User: The target is a DUF3870 domain-containing protein from Bacillaceae.

Target sequence: MVSNNTILTTGFAQLPKGTTQYEKYQSLAVVLVINVETEVIEDVEFTFIADLTNYYLTSLVRGYDLKQGINPLIEILRSRVLIPSQGAVIQSIKSAWDRYKESKTLAYAL

Starting minibinder sequence: SNLSAAEKKARKKRLIAALKAALATVKASESVEVFFELYDEITDSPDYEAFMEGDEDDATTRFFRLMNRFRDLKFAIQARQAQ

Computed backbone of the complex, before any changes:
């Protein structure tokens, strides 16, 4: 169960051609559950075929405090995720981050 | 990366221009295949690495905003073709 103060956002990236994942899905998706009060990522899911890959990525991202900005998380991903799809992982996270920032900007304007 | 600030700025400017052109091309063609071709050109560009660092400048924000619009266009084309 997610808390009442959360929102769900998604990010997408195109996978590298020639990977098994690309042949099946073409895109990588990430889903973030963000607590809007604390700005902590309470939960995350990636759409890789391998459960181990998704589990490891979740372990790096879950609990991250977005009040720090996205840059420390990107650096963790760059240093710890040594796979051909690293760029897609980073891009999907930046995609979701931009959608989150956009939604907050609109909320402040209203 | 040890690129100078001026070189990073130039790389970002070039790739943003390429992405805007790609978006316009896919809008005109309504083609998911053209989207994949142009998406690959953007992400395979040497200039793309300037955006994968941790910088939170205006160019980086604009680039990922445009990337989201580009993917949204592809999803919209796919949804129309599935009807």
């Amino acid at each position: 169960m997610v808390s009442n103060n959360t929102i769900l956002t998604t990010g997408f990236a195109q996978l590298p051609k020639g990977t098994t994942q690309y042949e099946k899905y073409q895109s990588l998706a990430v889903v973030l559950v963000i607590n809007v009060e604390t700005e902590v990522i309470e939960d995350v899911e990636f759409t890789f075929i391998a459960d181990l890959t998704n589990y490891y990525l979740t372990s790096l991202v879950r609990g991250y405090d977005l009040k720090q900005g996205i840059n420390p998380l990107i650096e963790i991903l760059r240093s710890r995720v040594l796979i051909p799809s690293q760029g897609a992982v980073i891009q999907s996270i930046k995609s979701a981050w931009d959608r989150y920032k956009e939604s907050k900007t609109l909320a402040y304007a209203l | 990366s040890n690129l100078s600030a001026a070189e990073k700025k130039a790389r970002k400017k070039r790739l943003i221009a390429a992405l805007k052109a790609a978006l316009a091309t896919v809008k005109a063609s309504e083609s998911v295949e053209v989207f994949f071709e142009l998406y690959d050109e953007i992400t395979d560009s040497p200039d793309y690495e300037a955006f994968m660092e941790g910088d939170e400048d205006d160019a980086t924000t604009r680039f990922f905003r445009l990337m989201n619009r580009f993917r949204d266009l592809k999803f919209a084309i796919q949804a129309r073709q599935a009807q």

All structures and binding effects here are computed, not measured.

How does the binder fare with p.Phe36Tyr and p.Phe64His?

Reply: This mutant is far inferior by the score to the starting design, which remains the baseline. Binder Phe36 originally rests against target Gln14, and Phe64 against target Gln91 and Lys94. The mutant has no reliable predicted placement. Histidine may be too polar to replace the phenyl ring, but the two mutations are not tested separately.

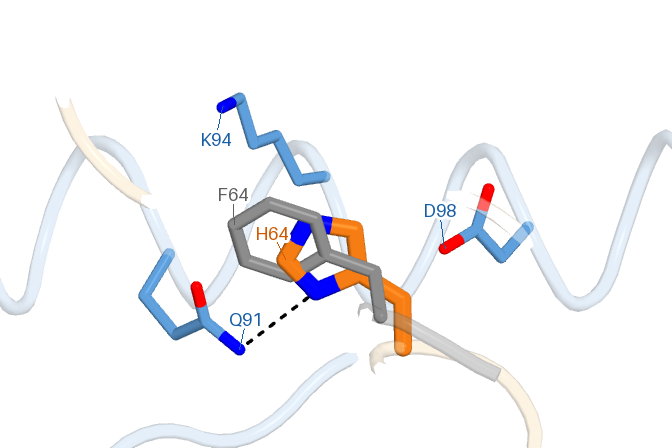
The p.Phe64His site, with the old side chain gray, the new one orange, and target Gln91, Lys94 and Asp98 blue. Only one of the repeated predictions is pictured each time, with dashes for its possible hydrogen bonds; the text goes by what most predictions agree on, which may be fewer bonds.

User: What about p.Ser45Asp?

Reply: The calculation disfavors it. Binder Ser45 lies in a loop without a persistent target contact, so the contacts do not explain why the binding mode becomes uncertain.

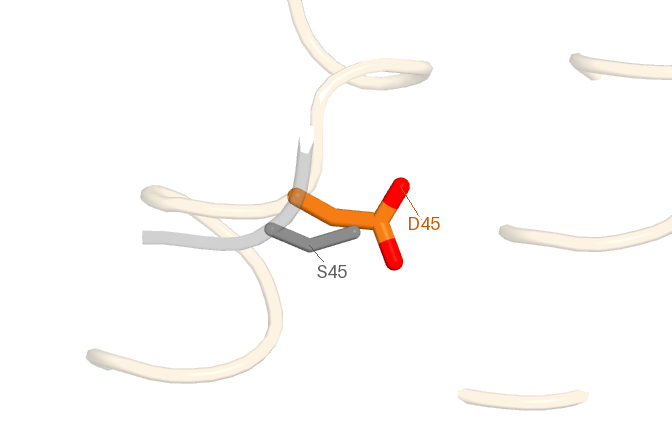
The p.Ser45Asp site, with no target residue near enough to draw.

User: And p.Asp40Gln with p.Met67Asn?

Reply: The pair is strongly disfavored. In the baseline, binder Asp40 forms a salt bridge with target Lys17, while Met67 grazes target Gln91. Removing the charge or the hydrophobic side chain could be why the mutant cannot be placed reliably.

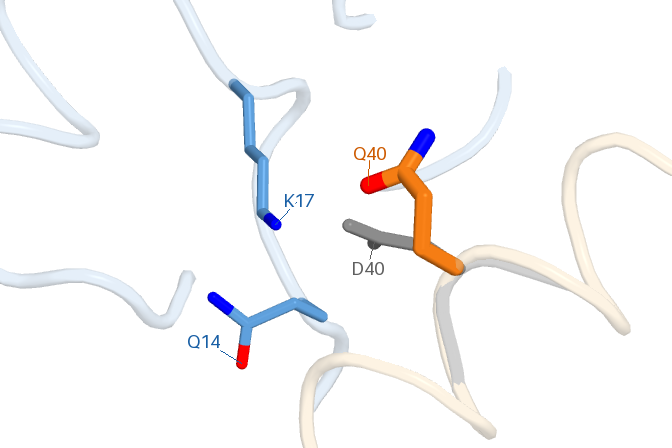
The p.Asp40Gln mutation overlaid on the earlier pose, near target Gln14 and Lys17.

User: What happens with p.Met52Leu, p.Gly54Pro and p.Glu56Asp?

Reply: This mutant is far superior by the score and becomes the baseline. Like methionine, binder Leu52 nestles against target Gly87 and Ile90 and hydrogen-bonds through its backbone to target Arg78. In the loop, Pro54 keeps the backbone bond to target Asn71 and adds packing against Asn71, Ile74 and Glu75. The shorter Asp56 gives up packing on target Ile70 and Asn71, and binder Arg71 loses its hydrogen bonds to the target. Proline plausibly stiffens the loop while covering more of the target helix, though the gain belongs to all three mutations together.

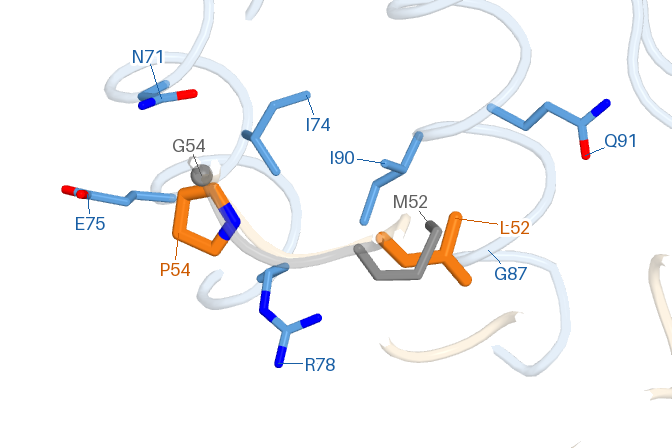
The p.Met52Leu and p.Gly54Pro mutations beside target Asn71, Ile74, Glu75, Arg78 and Ile90.

User: How do p.Phe51Gln, p.Phe64Ile and p.Arg65Lys compare?

Reply: They are far inferior by the score. Binder Gln51 preserves the backbone bond to target Lys94. Ile64 shifts from target Gln91 toward Asp98, and Lys65 forms salt bridges with target Asp98 and Glu102 but lacks arginine's packing. Binder Tyr39 also loses its bond to target Gln91. Charge pairing apparently cannot make up for the altered fit.

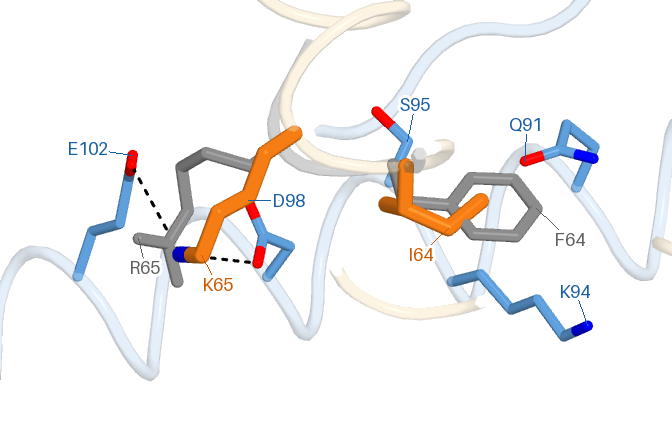
The p.Phe64Ile and p.Arg65Lys mutations facing target Gln91, Lys94, Asp98 and Glu102.

User: What of p.Leu52Val, p.Glu53Asp and p.Phe64Ile?

Reply: The calculation heavily disfavors them. Binder Val52 only skims target Gly87 and Gln91, and the backbone bonds from positions 52 and 53 to target Arg78 and Lys94 disappear. Ile64 again leaves target Gln91. The smaller side chains may seat this region differently.

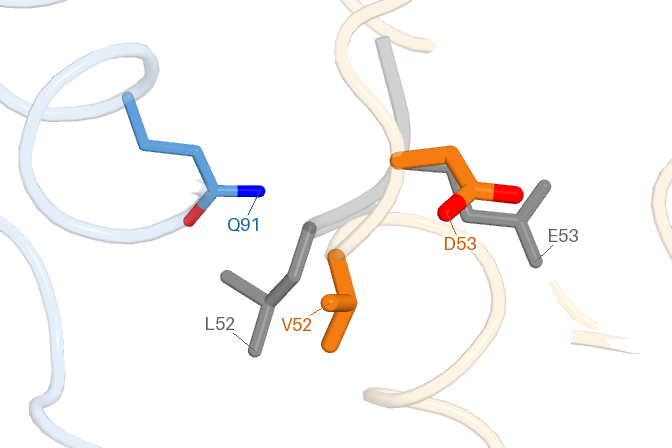
The p.Leu52Val and p.Glu53Asp mutations near target Gln91, with the old binder overlaid on the new pose.

User: And p.Leu52Met, p.Glu53Gly and p.Pro54Asp?

Reply: By the score, this mutant is far inferior, and its placement is uncertain. Methionine is accommodated in the starting binder, so suspicion falls on the loop: glycine adds flexibility, and aspartate puts a charge where proline meets target Ile74 and the acidic Glu75.

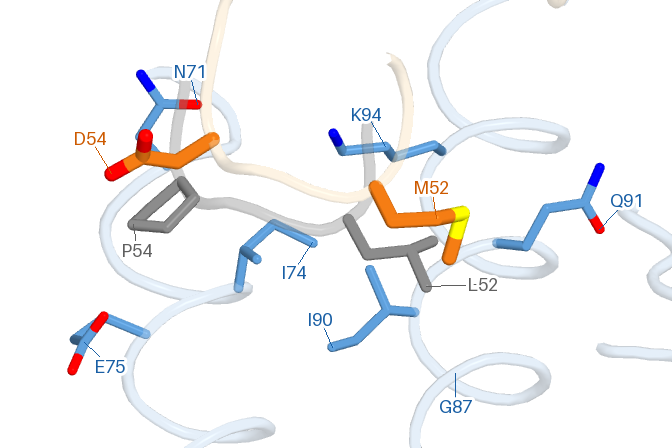
The p.Leu52Met and p.Pro54Asp mutations with target Asn71, Ile74, Glu75 and Ile90.

User: What does p.Glu53Gln do?

Reply: It is about level with the baseline and is not carried forward. Binder residue 53 bonds to target Lys94 through its backbone either way, which suggests that its charge is dispensable.

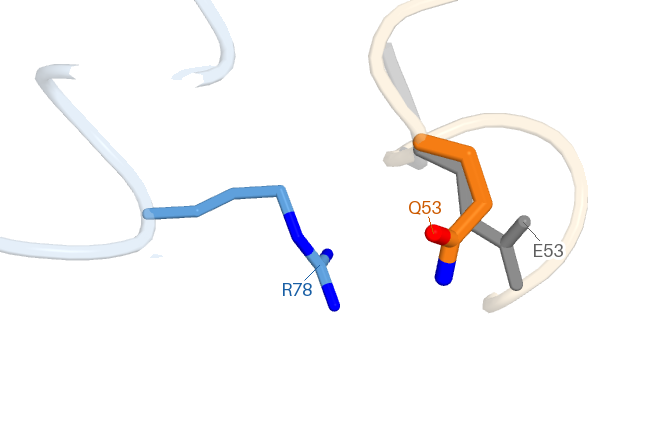
The p.Glu53Gln mutation beside target Arg78.

User: How about p.Phe51Leu with p.Arg65Glu?

Reply: This pair is strongly disfavored by the calculation, with no dependable pose. Binder Phe51 makes a backbone bond to target Lys94, while Arg65 lies against target Asp98 and Glu102. Glutamate would probably repel those acids, although the leucine may also contribute.

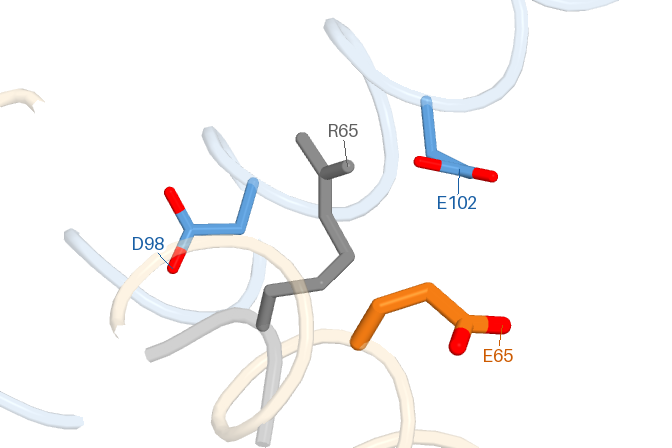
The p.Arg65Glu mutation opposite target Asp98 and Glu102.

User: And p.Pro54Tyr with p.Asn68Gln?

Reply: The mutant is far inferior by the score. Baseline Asn68 hydrogen-bonds to target Ser95 and Asp98, and Pro54 fits against target Asn71, Ile74 and Glu75. Both replacements are larger and may overfill these sites, but the modelled complex is too uncertain to tell.

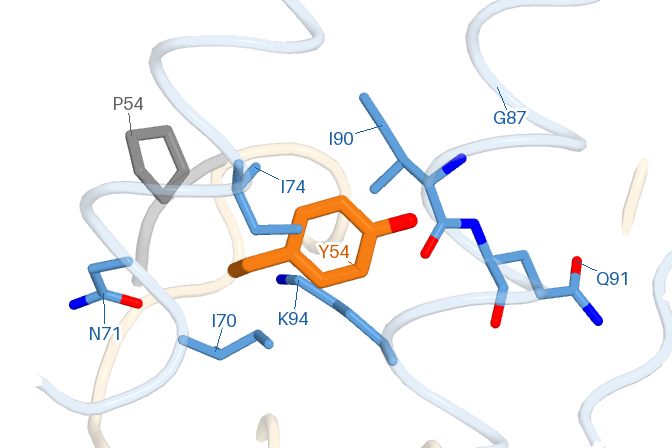
The p.Pro54Tyr mutation overlaid on the earlier pose, near target Ile70, Asn71, Ile74 and Ile90.

User: What about p.Phe64Glu alone?

Reply: The calculation strongly disfavors it and finds no convincing pose. The binder's ring lies against target Gln91 and Lys94. Although glutamate could in principle pair with lysine, this site seems to need a broad nonpolar surface against the carbon portions of those side chains.

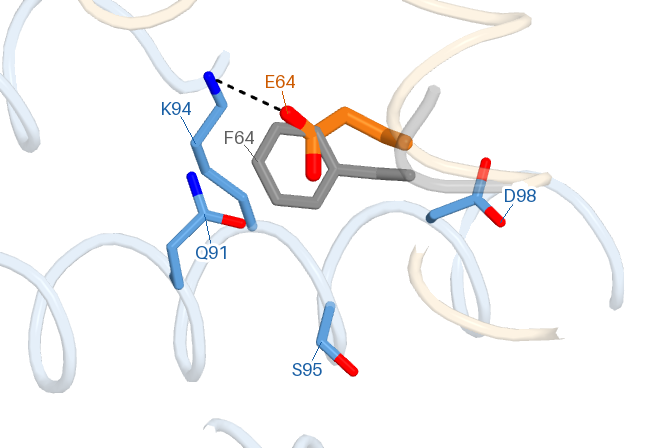
The p.Phe64Glu mutation among target Gln91, Lys94, Ser95 and Asp98.

User: How do p.Glu53Phe, p.Asp56Glu and p.Asp72Gly fare?

Reply: They are far inferior by the score, and their contacts cannot be assigned reliably. Two mutations alter the binder loop near target Asn71 and Lys94. Glycine removes the acid that pairs with target Arg99 and may also loosen the binder's fourth helix.

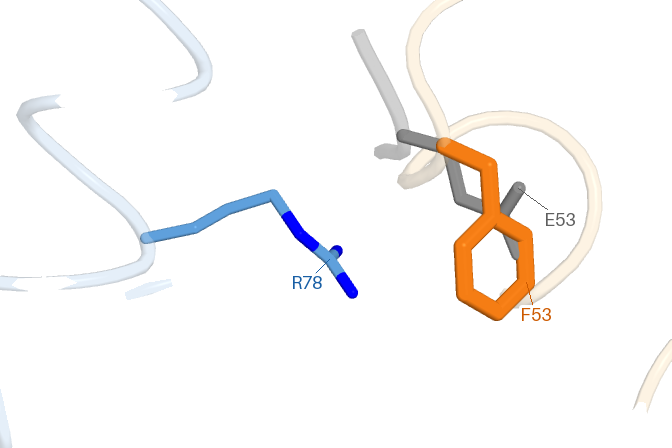
The p.Glu53Phe mutation overlaid on the earlier pose, beside target Arg78.

User: What does p.Tyr48Phe do?

Reply: It is favored by the calculation and joins the baseline. Binder Tyr48, in the third helix, both hydrogen-bonds to and leans on target Gln91; phenylalanine keeps only the packing. Binder Leu52 now also meets Gln91, while Thr43 and Asp44 reach target Gln14 and Lys17. Burying a hydroxyl costs its interactions with water, and this hydrogen bond may not repay that cost.

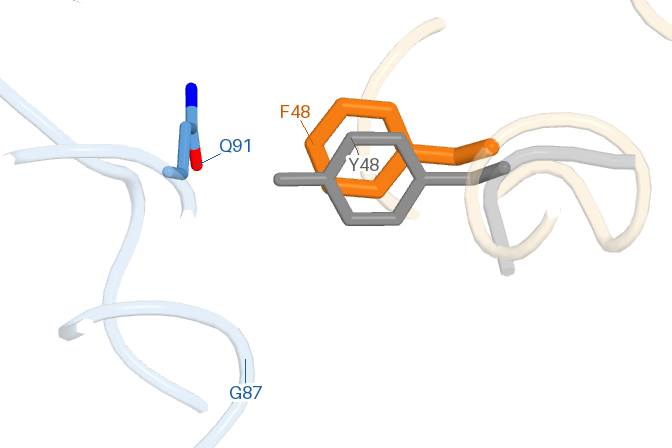
The p.Tyr48Phe mutation beside target Gly87 and Gln91.

User: And p.Phe36Gln with p.Arg71Trp?

Reply: The mutant is superior by the score, so both mutations are carried forward. Binder Phe36 has no lasting contact in the baseline, whereas Gln36 hydrogen-bonds to target Gln14. Arg71 touches only target Phe12, but the broad ring of Trp71 covers Phe12, Ala13 and Ser27 on the target's strands. Binder Tyr39 regains a bond to the backbone of target Gln14, and binder Phe75 settles against target Phe12. Either mutation, or both, could account for the gain.

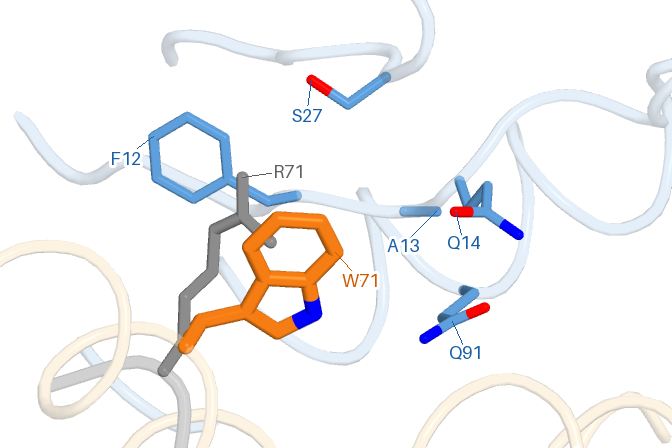
The p.Arg71Trp mutation with target Phe12, Ala13, Gln14 and Ser27.

User: What happens with p.Pro54Tyr, p.Phe64Tyr and p.Asn68Tyr?

Reply: The calculation heavily disfavors the trio and gives no trustworthy placement. The original binder residues all lie against the target: Pro54 by its Ile74, Phe64 by its Lys94 and Asn68 by its Ser95. Each tyrosine adds bulk, so crowding is a reasonable guess.

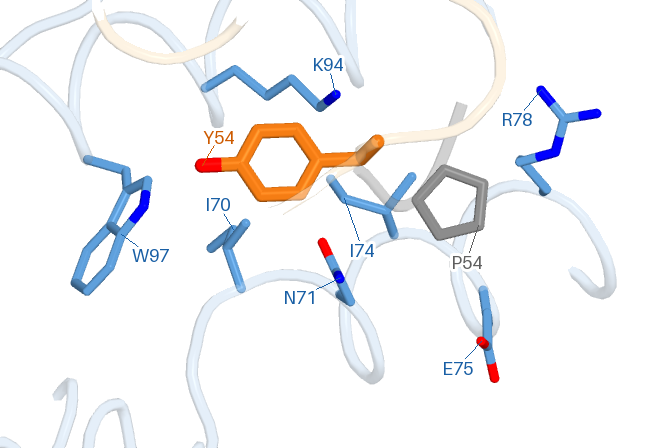
The p.Pro54Tyr mutation overlaid on the earlier pose, among target Asn71, Ile74, Glu75 and Trp97.

User: How about p.Tyr39Leu with p.Phe64Leu?

Reply: By the score, the pair is far inferior. Binder Leu39 still touches target Gln14 but cannot make tyrosine's hydrogen bonds to that residue's backbone and to target Gln91. Leu64 keeps target Lys94 while trading Gln91 and Ser95 for Asp98. Backbone bonds from binder Leu52 and Asp55 also vanish, suggesting that hydrophobicity alone does not preserve the fit.

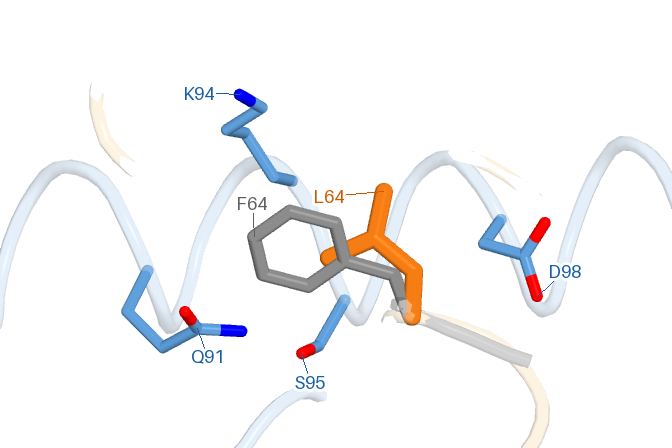
The p.Phe64Leu mutation facing target Gln91, Lys94, Ser95 and Asp98.

User: And p.Arg65Val?

Reply: It is disfavored by the calculation. Binder Arg65 provides packing and salt bridges to target Asp98 and Glu102, whereas valine makes only a backbone bond to Asp98. This acidic patch appears to prefer a long, positive side chain.

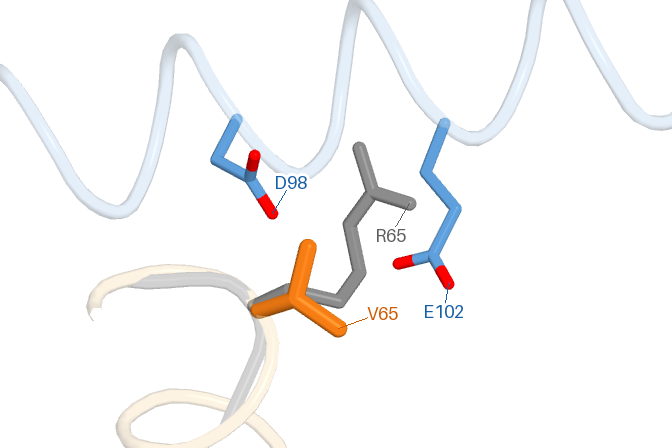
The p.Arg65Val mutation near target Asp98 and Glu102.

User: What of p.Asp44Gln, p.Asp56Glu and p.Trp71Thr?

Reply: This mutant is inferior by the score. Binder Gln44 merely brushes target Lys17, while Glu56 gains bonds to the backbone of target Ile70 and Asn71 and packs against them and Trp97. Thr71, however, abandons target Phe12, Ala13 and Ser27, and binder Asp55 loses its bond to target Lys94. The losses seem to outweigh the new loop contacts.

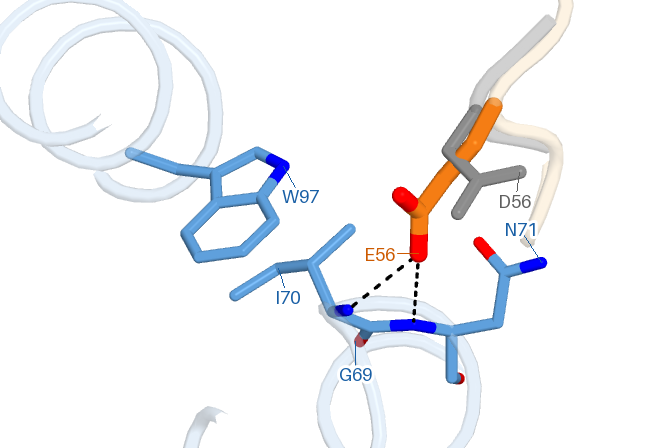
The p.Asp56Glu mutation with target Gly69, Ile70, Asn71 and Trp97.

User: How does p.Asp72His fare?

Reply: The calculation disfavors it. Binder Asp72 forms a salt bridge with target Arg99, whereas histidine finds no stable partner. The bridge from binder Arg69 to target Glu102 also goes, so lost charge pairing is the likely cause.

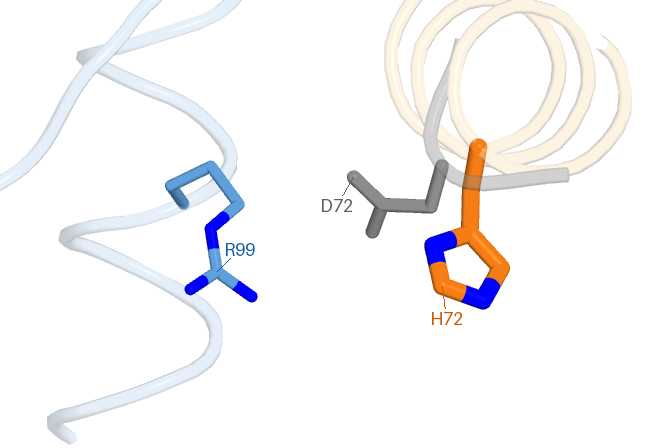
The p.Asp72His mutation beside target Arg99.

User: Which design is best overall, and what does this target want from a binder?

Reply: The best design carries p.Phe36Gln, p.Tyr48Phe, p.Met52Leu, p.Gly54Pro, p.Glu56Asp and p.Arg71Trp. It is far superior to the start by the score, and its interface is predicted with confidence.

Final sequence: SNLSAAEKKARKKRLIAALKAALATVKASESVEVFQELYDEITDSPDFEAFLEPDDDDATTRFFRLMNRFWDLKFAIQARQAQ

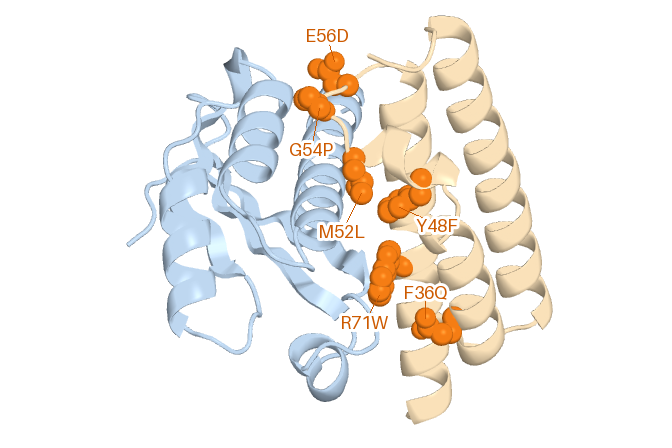
The whole final complex, with the target pale blue, the binder pale orange and side chains that differ from the start as orange spheres.

The predictions favor nonpolar packing along the target's helices: binder Phe48, Leu52 and Phe64 around target Gln91, and Pro54 against target Ile74, in a loop whose backbone bonds to target Asn71 and Lys94. On the strands, they favor binder Trp71 and Phe75 over target Phe12, with Gln36 and Tyr39 hydrogen-bonding to target Gln14. They also favor keeping the compact, polar Asn68 against target Ser95, along with complementary charges: binder Arg65 for target Asp98 and Glu102, Asp72 for target Arg99, and Asp40 for target Lys17.

Single mutations argue against an acid at binder position 45 or 64, the hydroxyl at 48, and losing the charge at 65 or 72. Every mutant that replaces Phe64 is strongly disfavored. Bulky residues at 54 or 68 and smaller ones at 39, 52 or 71 also look unfavorable, though that evidence comes only from combined mutations.